The target, a bacterial plasmid stabilization system protein: MPQLIWTPAALQDIQRLYRFLAEKDLNSAKRAVATIRHSVNILAHQPQVGRPVEEMDTEFREWPIDFGNSGYIALYHFDGHTAVLLAVRHQSEAGY

The starting antibody Fv: VH: QVQLVQSGAEVKKPGASVKVSCKAFGYTFTSYSIHWVRQAPGQGLEWVGWIKPGDGNTNYAQKFQGRVTMTRDTSISTAYMELSRLRSDDTAVYYCARSLEFDDDFDIWGQGTMVTVSS VL: DIQMTQSPSSVSASVGDRVTIACRASESINTILNWYQQRPGKAPQLLIYAASYLLSGVPSRFSGSGSGTDFTLTINSLQPEDFATYYCQQISSSSLTFGGGTKLEIK

Predicted structure:
Amino acid sequence: MPQLIWTPAALQDIQRLYRFLAEKDLNSAKRAVATIRHSVNILAHQPQVGRPVEEMDTEFREWPIDFGNSGYIALYHFDGHTAVLLAVRHQSEAGY
Amino acid sequence: QVQLVQSGAEVKKPGASVKVSCKAFGYTFTSYSIHWVRQAPGQGLEWVGWIKPGDGNTNYAQKFQGRVTMTRDTSISTAYMELSRLRSDDTAVYYCARSLEFDDDFDIWGQGTMVTVSS
Amino acid sequence: DIQMTQSPSSVSASVGDRVTIACRASESINTILNWYQQRPGKAPQLLIYAASYLLSGVPSRFSGSGSGTDFTLTINSLQPEDFATYYCQQISSSSLTFGGGTKLEIK
């Protein structure tokens, strides 16, 4: 049965991203979270869709998430059986 | 198993207060908000408010502002809702439910606590 | 507070029918709306978040749609286990509100 595992670090990243947007517009913050949550569901069924990350082992992959005029990037690990969501960042953030 | 277990049924007289508990099992209590929702007999759902167990911050529906107090004890992973100056129309099943801080989707609910307010 | 109005208040349908339940918000809530199912004597359970996204494990016969003020929950090919009351909930504001509910009775 396919599944995507959310790490505590990934959940903390979502909380951080949410709080940043909520200071400006609560509605946009809630939509961003829903978009991220929905977009990463593909990784439960098609974990190979993400791109390899330069300077990391081949099991680490990135999944881009469009939102408005910008977006987010999800970092996950896939060992051939289980996808594990490790981090989420805004596309303009430097690294993880 | 992840679950929320509530205290037992209460019978109160008008003007009294009631305090309902909600104990969390199987997850990190401070990572999720606890919401309270009530349902009068034969009626729909009514949101009462939430508490964030990590910092104790609360937000109450305007209808309950001034009558409800939500607290928690993180050492025993338990949230509380106290409703004061009870009236007969406060008779309801009171549910606790959890959500992640950044969404208000209630994925796990307690079994409910019947509070009856009668003379 | 944002008021949520559900219609109809009850509906009676047969197994295999398609049922549509409406929910209307008093002001725009974009797509920030949830749907819950409550079986008799049980706590509510989340079915749909963000107006149209099915929670994992929810049967595909359930679907949600809408944006702004008008939303629908549709059940295709109604099953006996779908006998329940359905609630919409807006989460667009800091004060959450539920619709009045729609009771679905199966013959």

The site lay on the target's helices. Binder residues are marked HC (heavy chain) or LC (light chain) and numbered sequentially along each chain; unmarked residues are the target's. At the start, CDR-H3 set HC Phe102 against Leu11, Ile14, Gln15, Tyr18 and Val33, while HC Asp103 and HC Asp105 formed salt bridges with Arg37, and HC Asp104 with Lys30. The light chain covered the stretch from Asn27 to His38. All structures and binding outcomes here were computed predictions, not laboratory measurements.

The first step changed HC aspartate 105 to glutamate and LC isoleucine 91 to valine. The aspartate had paired with Arg37, and the isoleucine's backbone had hydrogen-bonded to Lys30. The variant's predicted affinity decreased, so the starting design remained the current lead. No reliable bound structure emerged to show whether the longer acid or the smaller hydrophobe was responsible.

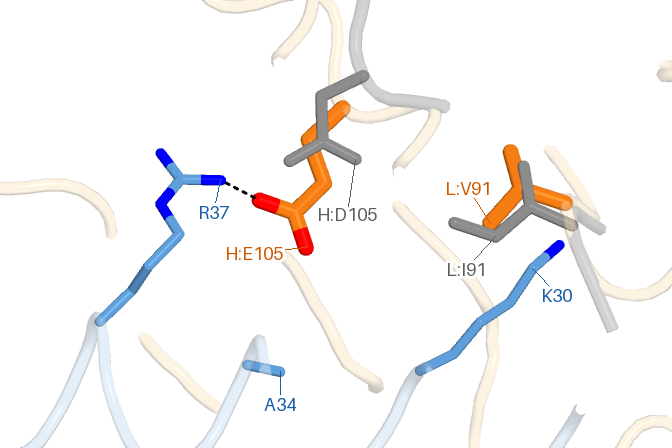
HC aspartate 105 to glutamate and LC isoleucine 91 to valine, with old side chains gray, new ones orange, and target Lys30, Ala34 and Arg37 blue. Dashes in these pictures mark polar contacts in a single prediction; the description keeps to bonds found in a majority of the models.

Next came LC isoleucine 29 to lysine and LC tyrosine 53 to isoleucine. The former residue had no steady target contact, while the tyrosine, in CDR-L2, lay against Ala34 and His38. This variant was predicted to bind far less tightly than the current lead. It could not be placed with confidence; losing the ring or disturbing CDR-L1 with a charge were both plausible causes.

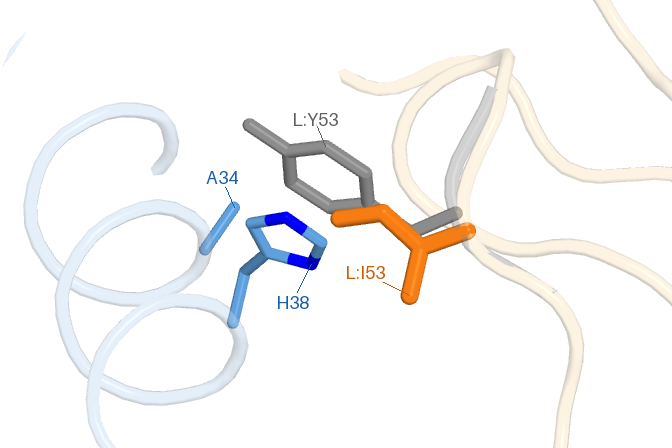
LC tyrosine 53 to isoleucine, laid onto the earlier design's pose beside Ala34 and His38.

HC phenylalanine 102 to valine altered the residue covering the patch around Tyr18, and LC asparagine 30 to aspartate altered a CDR-L1 residue touching Arg31. With both in the binder, predicted affinity rose, and this became the current lead. The valine still met Gln15, Tyr18 and Val33, while the aspartate touched Asn27 and formed a salt bridge with Arg31. LC Tyr49 gained a hydrogen bond to the His38 backbone, and the LC Ser92 backbone one to Lys30, although HC Asp104 lost its salt bridge. The new charge pair may have helped, but neither change was tested alone.

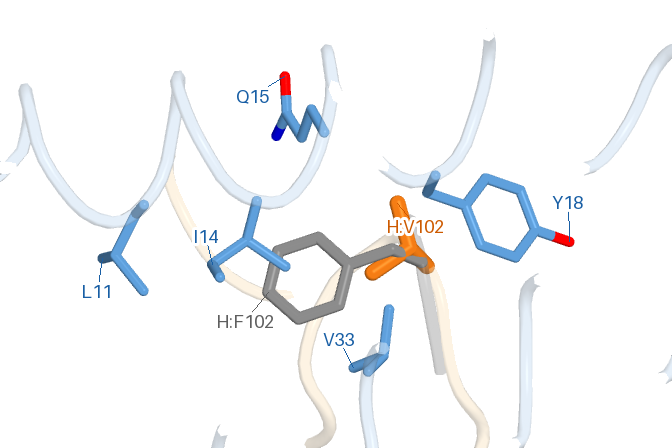
HC phenylalanine 102 to valine, among Leu11, Ile14, Gln15, Tyr18 and Val33.

The following step changed HC valine 102 to tyrosine, at that same patch, and LC tyrosine 53 to asparagine, over Ala34 and His38. The modelled association deteriorated sharply. Without a dependable pose, crowding in CDR-H3 could not be told apart from lost packing in CDR-L2.

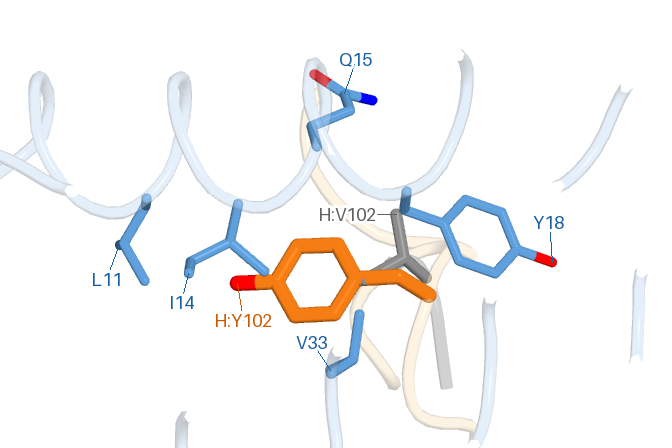
HC valine 102 to tyrosine, among Leu11, Ile14, Gln15, Tyr18 and Val33.

LC aspartate 30 to glycine and LC alanine 50 to glycine replaced the partner of Arg31 and a methyl group that grazed Ala34. The pair worsened predicted binding. LC Gly30 made no steady contact, whereas LC Gly50 still grazed Ala34 and LC Ile32 picked up Arg31. The missing salt bridge was a likely cost, perhaps along with greater loop flexibility.

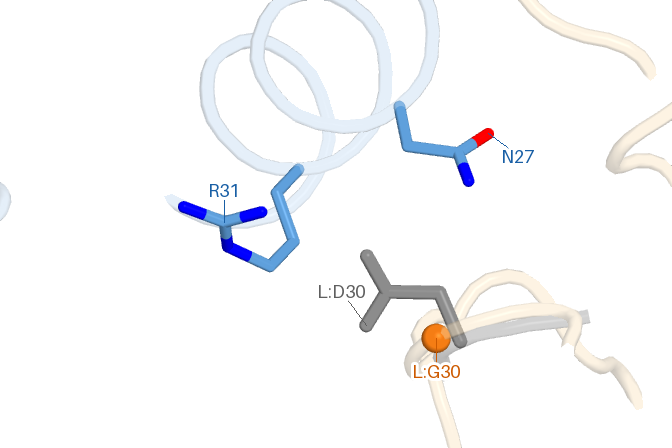
LC aspartate 30 to glycine, beside Asn27 and Arg31.

In CDR-H1, HC serine 31 to leucine replaced a small polar residue resting on Leu11. The binder was predicted to hold the target more firmly, and the change was carried forward. The leucine reached Pro8 as well as Leu11. Covering these nonpolar side chains apparently outweighed the loss of a hydrogen bond between HC Glu101 and Gln15.

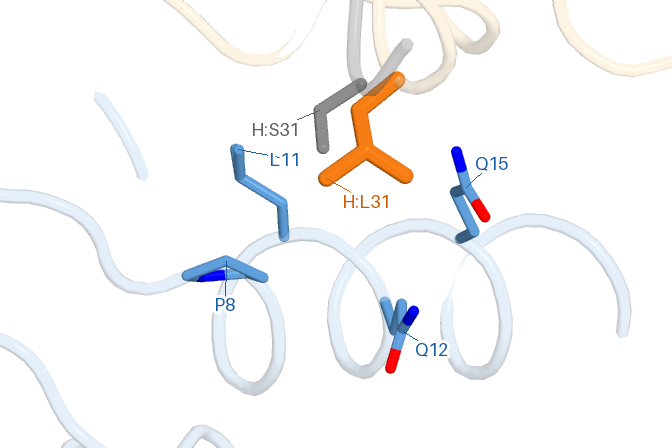
HC serine 31 to leucine, near Pro8, Leu11, Gln12 and Gln15.

LC tyrosine 49 to threonine changed a framework residue that lay against Ala34 and His38 and hydrogen-bonded to the His38 backbone. The variant's computed affinity decreased. Threonine made no lasting contact, probably because it was too short. New interactions elsewhere, including HC Asp107 with Arg37 and LC Tyr53 with Thr35, evidently did not compensate.

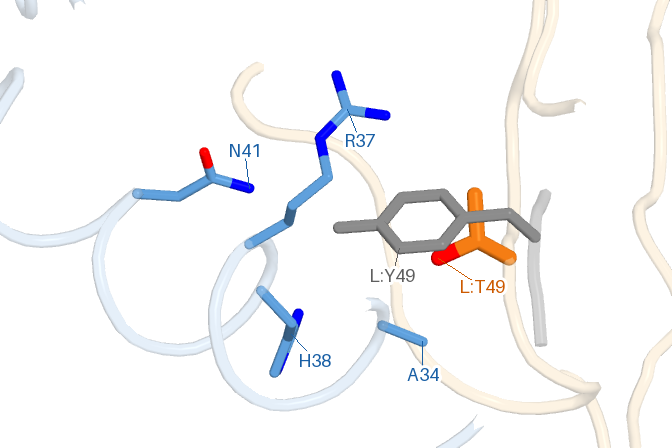
LC tyrosine 49 to threonine, near Ala34, Arg37, His38 and Asn41.

The next step combined HC leucine 31 to glutamate, at the Pro8 and Leu11 contact, with LC leucine 96 to arginine, at a CDR-L3 position without steady target contact. The variant was expected to bind less tightly than the current lead. Glutamate traded the nonpolar packing for hydrogen bonds to Gln12 and, through its backbone, Gln15. That may have been a poor exchange, though the arginine, which did not engage the target, could have acted indirectly.

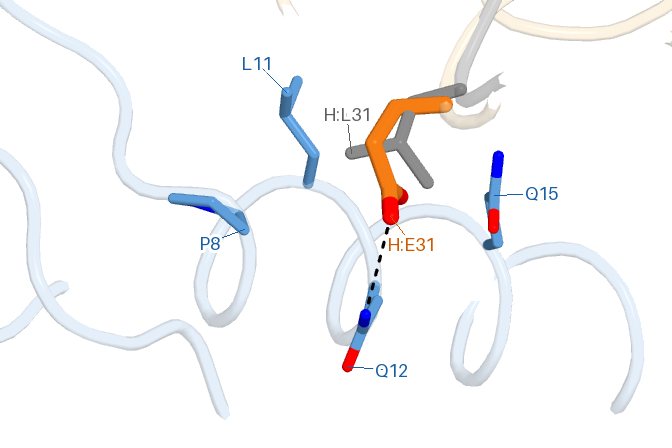
HC leucine 31 to glutamate, near Pro8, Leu11, Gln12 and Gln15.

HC leucine 31 to methionine and LC aspartate 30 to glutamate lengthened the side chains facing Pro8 and Leu11, and Asn27 and Arg31, respectively. When they went into the binder, predicted affinity fell. Methionine touched Leu11 and Gln12 but left Pro8. Glutamate kept the Arg31 salt bridge and hydrogen-bonded to Asn27, while LC Ser92 lost its own bond to that residue. Since each change preserved its chemical class, shape probably mattered at one or both positions.

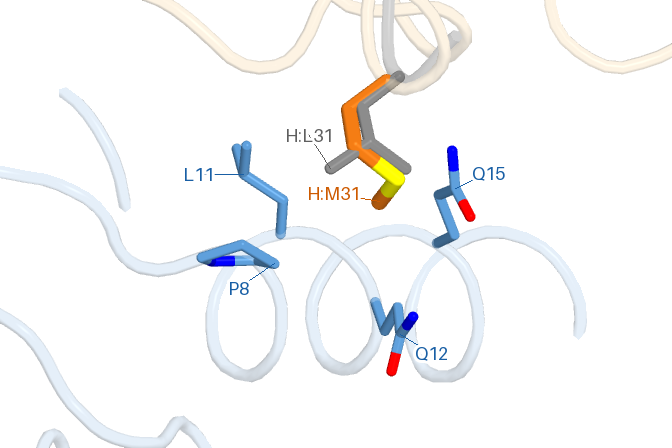
HC leucine 31 to methionine, near Pro8, Leu11, Gln12 and Gln15.

LC aspartate 30 to phenylalanine was then tried alone, replacing the acid beside Asn27 and Arg31. The association deteriorated in the prediction. The ring touched only Asn27, and the LC Ser92 backbone lost its bond to Lys30. HC Glu101 and HC Asp104 regained their original partners without making up the difference, which suggested that the salt bridge to Arg31 was valuable.

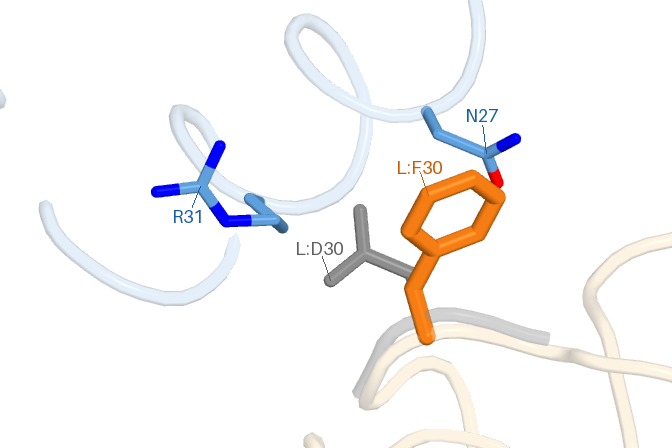
LC aspartate 30 to phenylalanine, beside Asn27 and Arg31.

Another step paired LC tyrosine 53 to glutamine with LC serine 92 to tryptophan. The tyrosine had covered Ala34 and His38, and the serine, in CDR-L3, had hydrogen-bonded to Asn27 and Lys30. Together the changes greatly worsened predicted binding. The bound arrangement was uncertain, so lost aromatic packing and excess bulk in CDR-L3 remained conjectures.

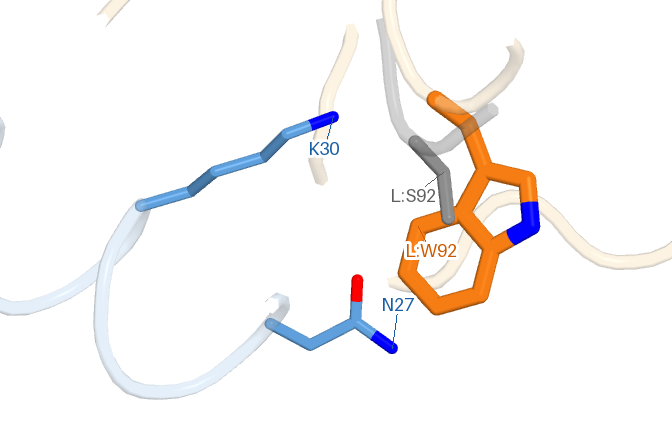
LC serine 92 to tryptophan, beside Asn27 and Lys30.

HC tyrosine 32 to phenylalanine and LC isoleucine 32 to phenylalanine changed residues resting on Leu11 and Lys30, respectively. The modelled binder held the target far more firmly and became the current lead. HC Phe32 stayed on Leu11, while LC Phe32 spread across Asn27, Lys30 and Arg31. HC Asp107 gained a salt bridge to Arg37; LC Ser92 lost its bond to Asn27, and LC Asp30 kept only its salt bridge. A broad ring plausibly suited the aliphatic stems of lysine and arginine, but removing a hydroxyl near Leu11 may also have contributed.

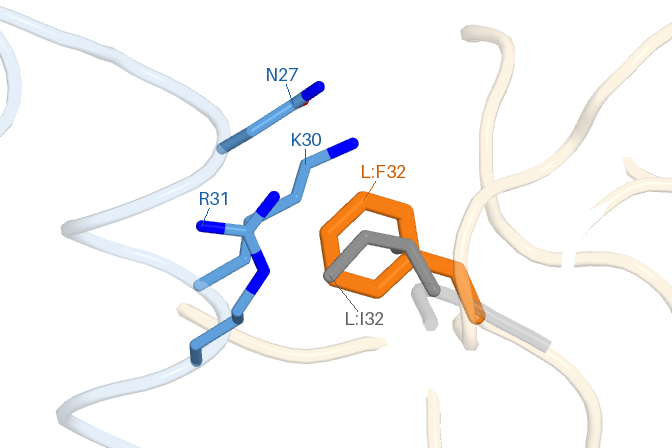
LC isoleucine 32 to phenylalanine, beside Asn27, Lys30 and Arg31.

HC leucine 31 to aspartate came with HC aspartate 103 to glutamate, altering the Pro8 and Leu11 contact and a partner of Arg37. The variant's predicted affinity decreased steeply. HC Asp31 touched Leu11 but not Pro8. HC Glu103 kept the salt bridge and reached Val33, but HC Asp107 parted from Arg37. A charge on the nonpolar patch, a disturbed acidic cluster, or both could have been responsible.

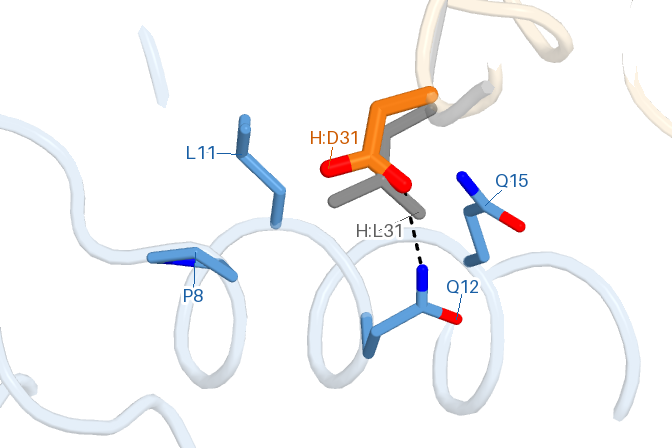
HC leucine 31 to aspartate, near Pro8, Leu11, Gln12 and Gln15.

Next were LC aspartate 30 to isoleucine and LC tyrosine 49 to tryptophan. The aspartate had paired with Arg31, and the tyrosine now lay against Ala34, Arg37 and His38. This variant was computed to bind much less tightly than the current lead. Isoleucine touched only Asn27, and tryptophan preserved the packing but not the hydrogen bond to the His38 backbone. HC Asp107 also lost Arg37. Nonpolar contact seemed a poor substitute for these polar interactions.

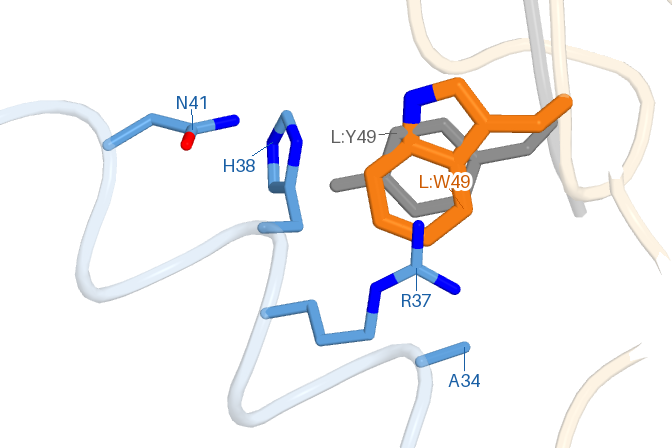
LC tyrosine 49 to tryptophan, near Ala34, Arg37, His38 and Asn41.

HC leucine 31 to serine restored the starting residue where leucine had met Pro8 and Leu11, while LC tyrosine 53 to isoleucine replaced the ring on Ala34 and His38. With these in place, predicted affinity fell a long way, and no trustworthy pose emerged. Serine had already trailed leucine in a direct comparison, and losing the ring probably added to the cost.

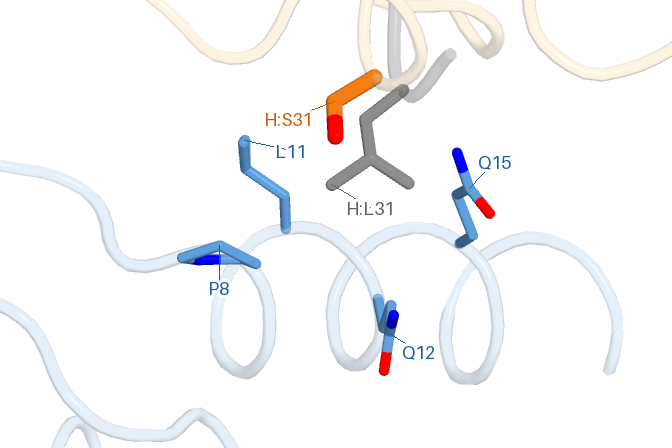
HC leucine 31 to serine, near Pro8, Leu11, Gln12 and Gln15.

HC leucine 100 to valine and LC leucine 54 to phenylalanine changed residues that brushed the target, the first at Leu11 and Val33, the second at Asn41. The computed association deteriorated greatly. Valine just reached Leu11, phenylalanine skimmed His38 and Asn41, and the HC Asp107 salt bridge disappeared. These modest shifts did not readily explain so large a drop.

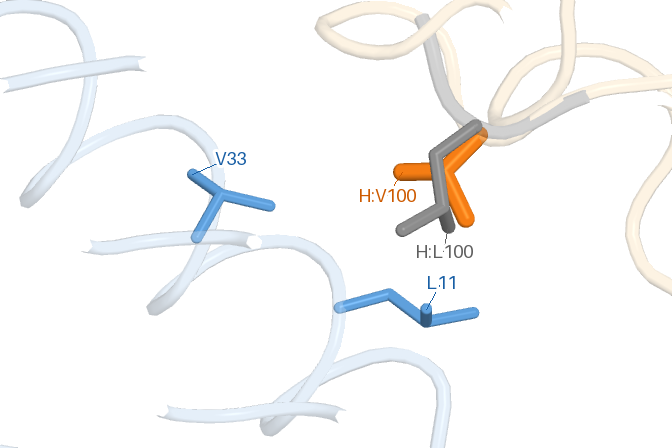
HC leucine 100 to valine, beside Leu11 and Val33.

HC aspartate 105 to valine and LC aspartate 30 to tryptophan replaced acids paired with Arg37 and Arg31, respectively. The combination made predicted binding much worse. Valine lay against Arg37 and tryptophan against Asn27, but neither could offset an arginine's charge, which was the likely problem.

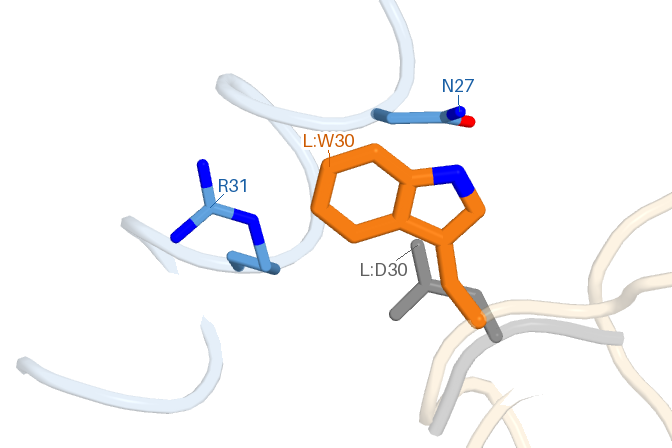
LC aspartate 30 to tryptophan, beside Asn27 and Arg31.

HC aspartate 103 to tryptophan and LC phenylalanine 32 to tyrosine altered another partner of Arg37 and the ring spanning Asn27, Lys30 and Arg31. The binder was predicted to hold the target far less firmly. Tryptophan touched Trp6, Val33 and Arg37 and hydrogen-bonded to the Val33 backbone; tyrosine bonded to Asn27 but left Arg31. Although HC Glu101 gained a salt bridge to Arg19, those from HC positions 103 and 107 to Arg37 were gone, which may have outweighed the additions.

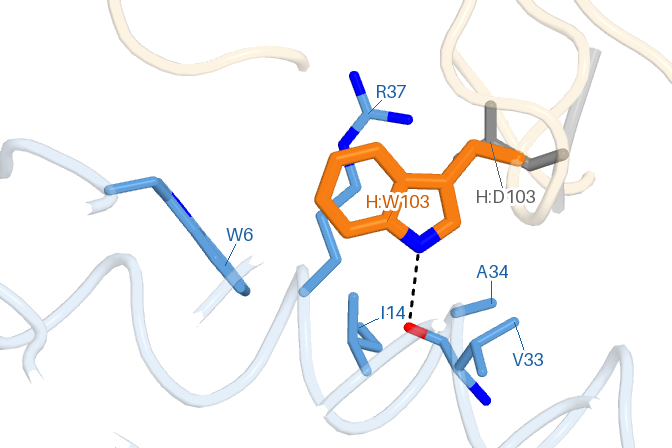
HC aspartate 103 to tryptophan, among Trp6, Ile14, Val33, Ala34 and Arg37.

The best design carried HC Leu31, HC Phe32, HC Val102, LC Asp30 and LC Phe32. It had a confidently modelled interface and was predicted to bind far better than the start.

Its sequence: VH: QVQLVQSGAEVKKPGASVKVSCKAFGYTFTLFSIHWVRQAPGQGLEWVGWIKPGDGNTNYAQKFQGRVTMTRDTSISTAYMELSRLRSDDTAVYYCARSLEVDDDFDIWGQGTMVTVSS VL: DIQMTQSPSSVSASVGDRVTIACRASESIDTFLNWYQQRPGKAPQLLIYAASYLLSGVPSRFSGSGSGTDFTLTINSLQPEDFATYYCQQISSSSLTFGGGTKLEIK

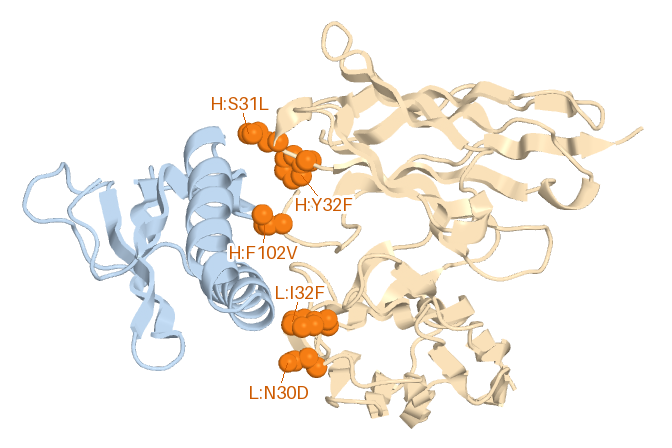
The whole final complex, with the target pale blue, the binder pale orange and side chains that differ from the start as orange spheres.

Overall, the predictions favored short acids opposite the target's arginines: HC Asp103, HC Asp105 and HC Asp107 around Arg37, and LC Asp30 at Arg31. They favored nonpolar side chains nearby, with leucine at HC 31 on Pro8 and Leu11 supported by a single change. Phenylalanine at HC 32 on Leu11, valine at HC 102 by Tyr18 and Val33, and phenylalanine at LC 32 along Lys30 and Arg31 were supported only in combinations.

Around Ala34 and His38, the predictions favored tyrosine at both LC 49, which supplied packing and a hydrogen bond, and LC 53. Every variant lacking LC Tyr53 fared far worse, though each carried a second change. The things to avoid were replacing those tyrosines, putting a charge at HC 31, and swapping the arginine-facing aspartates for hydrophobes. Even glutamate at those acidic positions appeared only in variants with weaker predicted binding.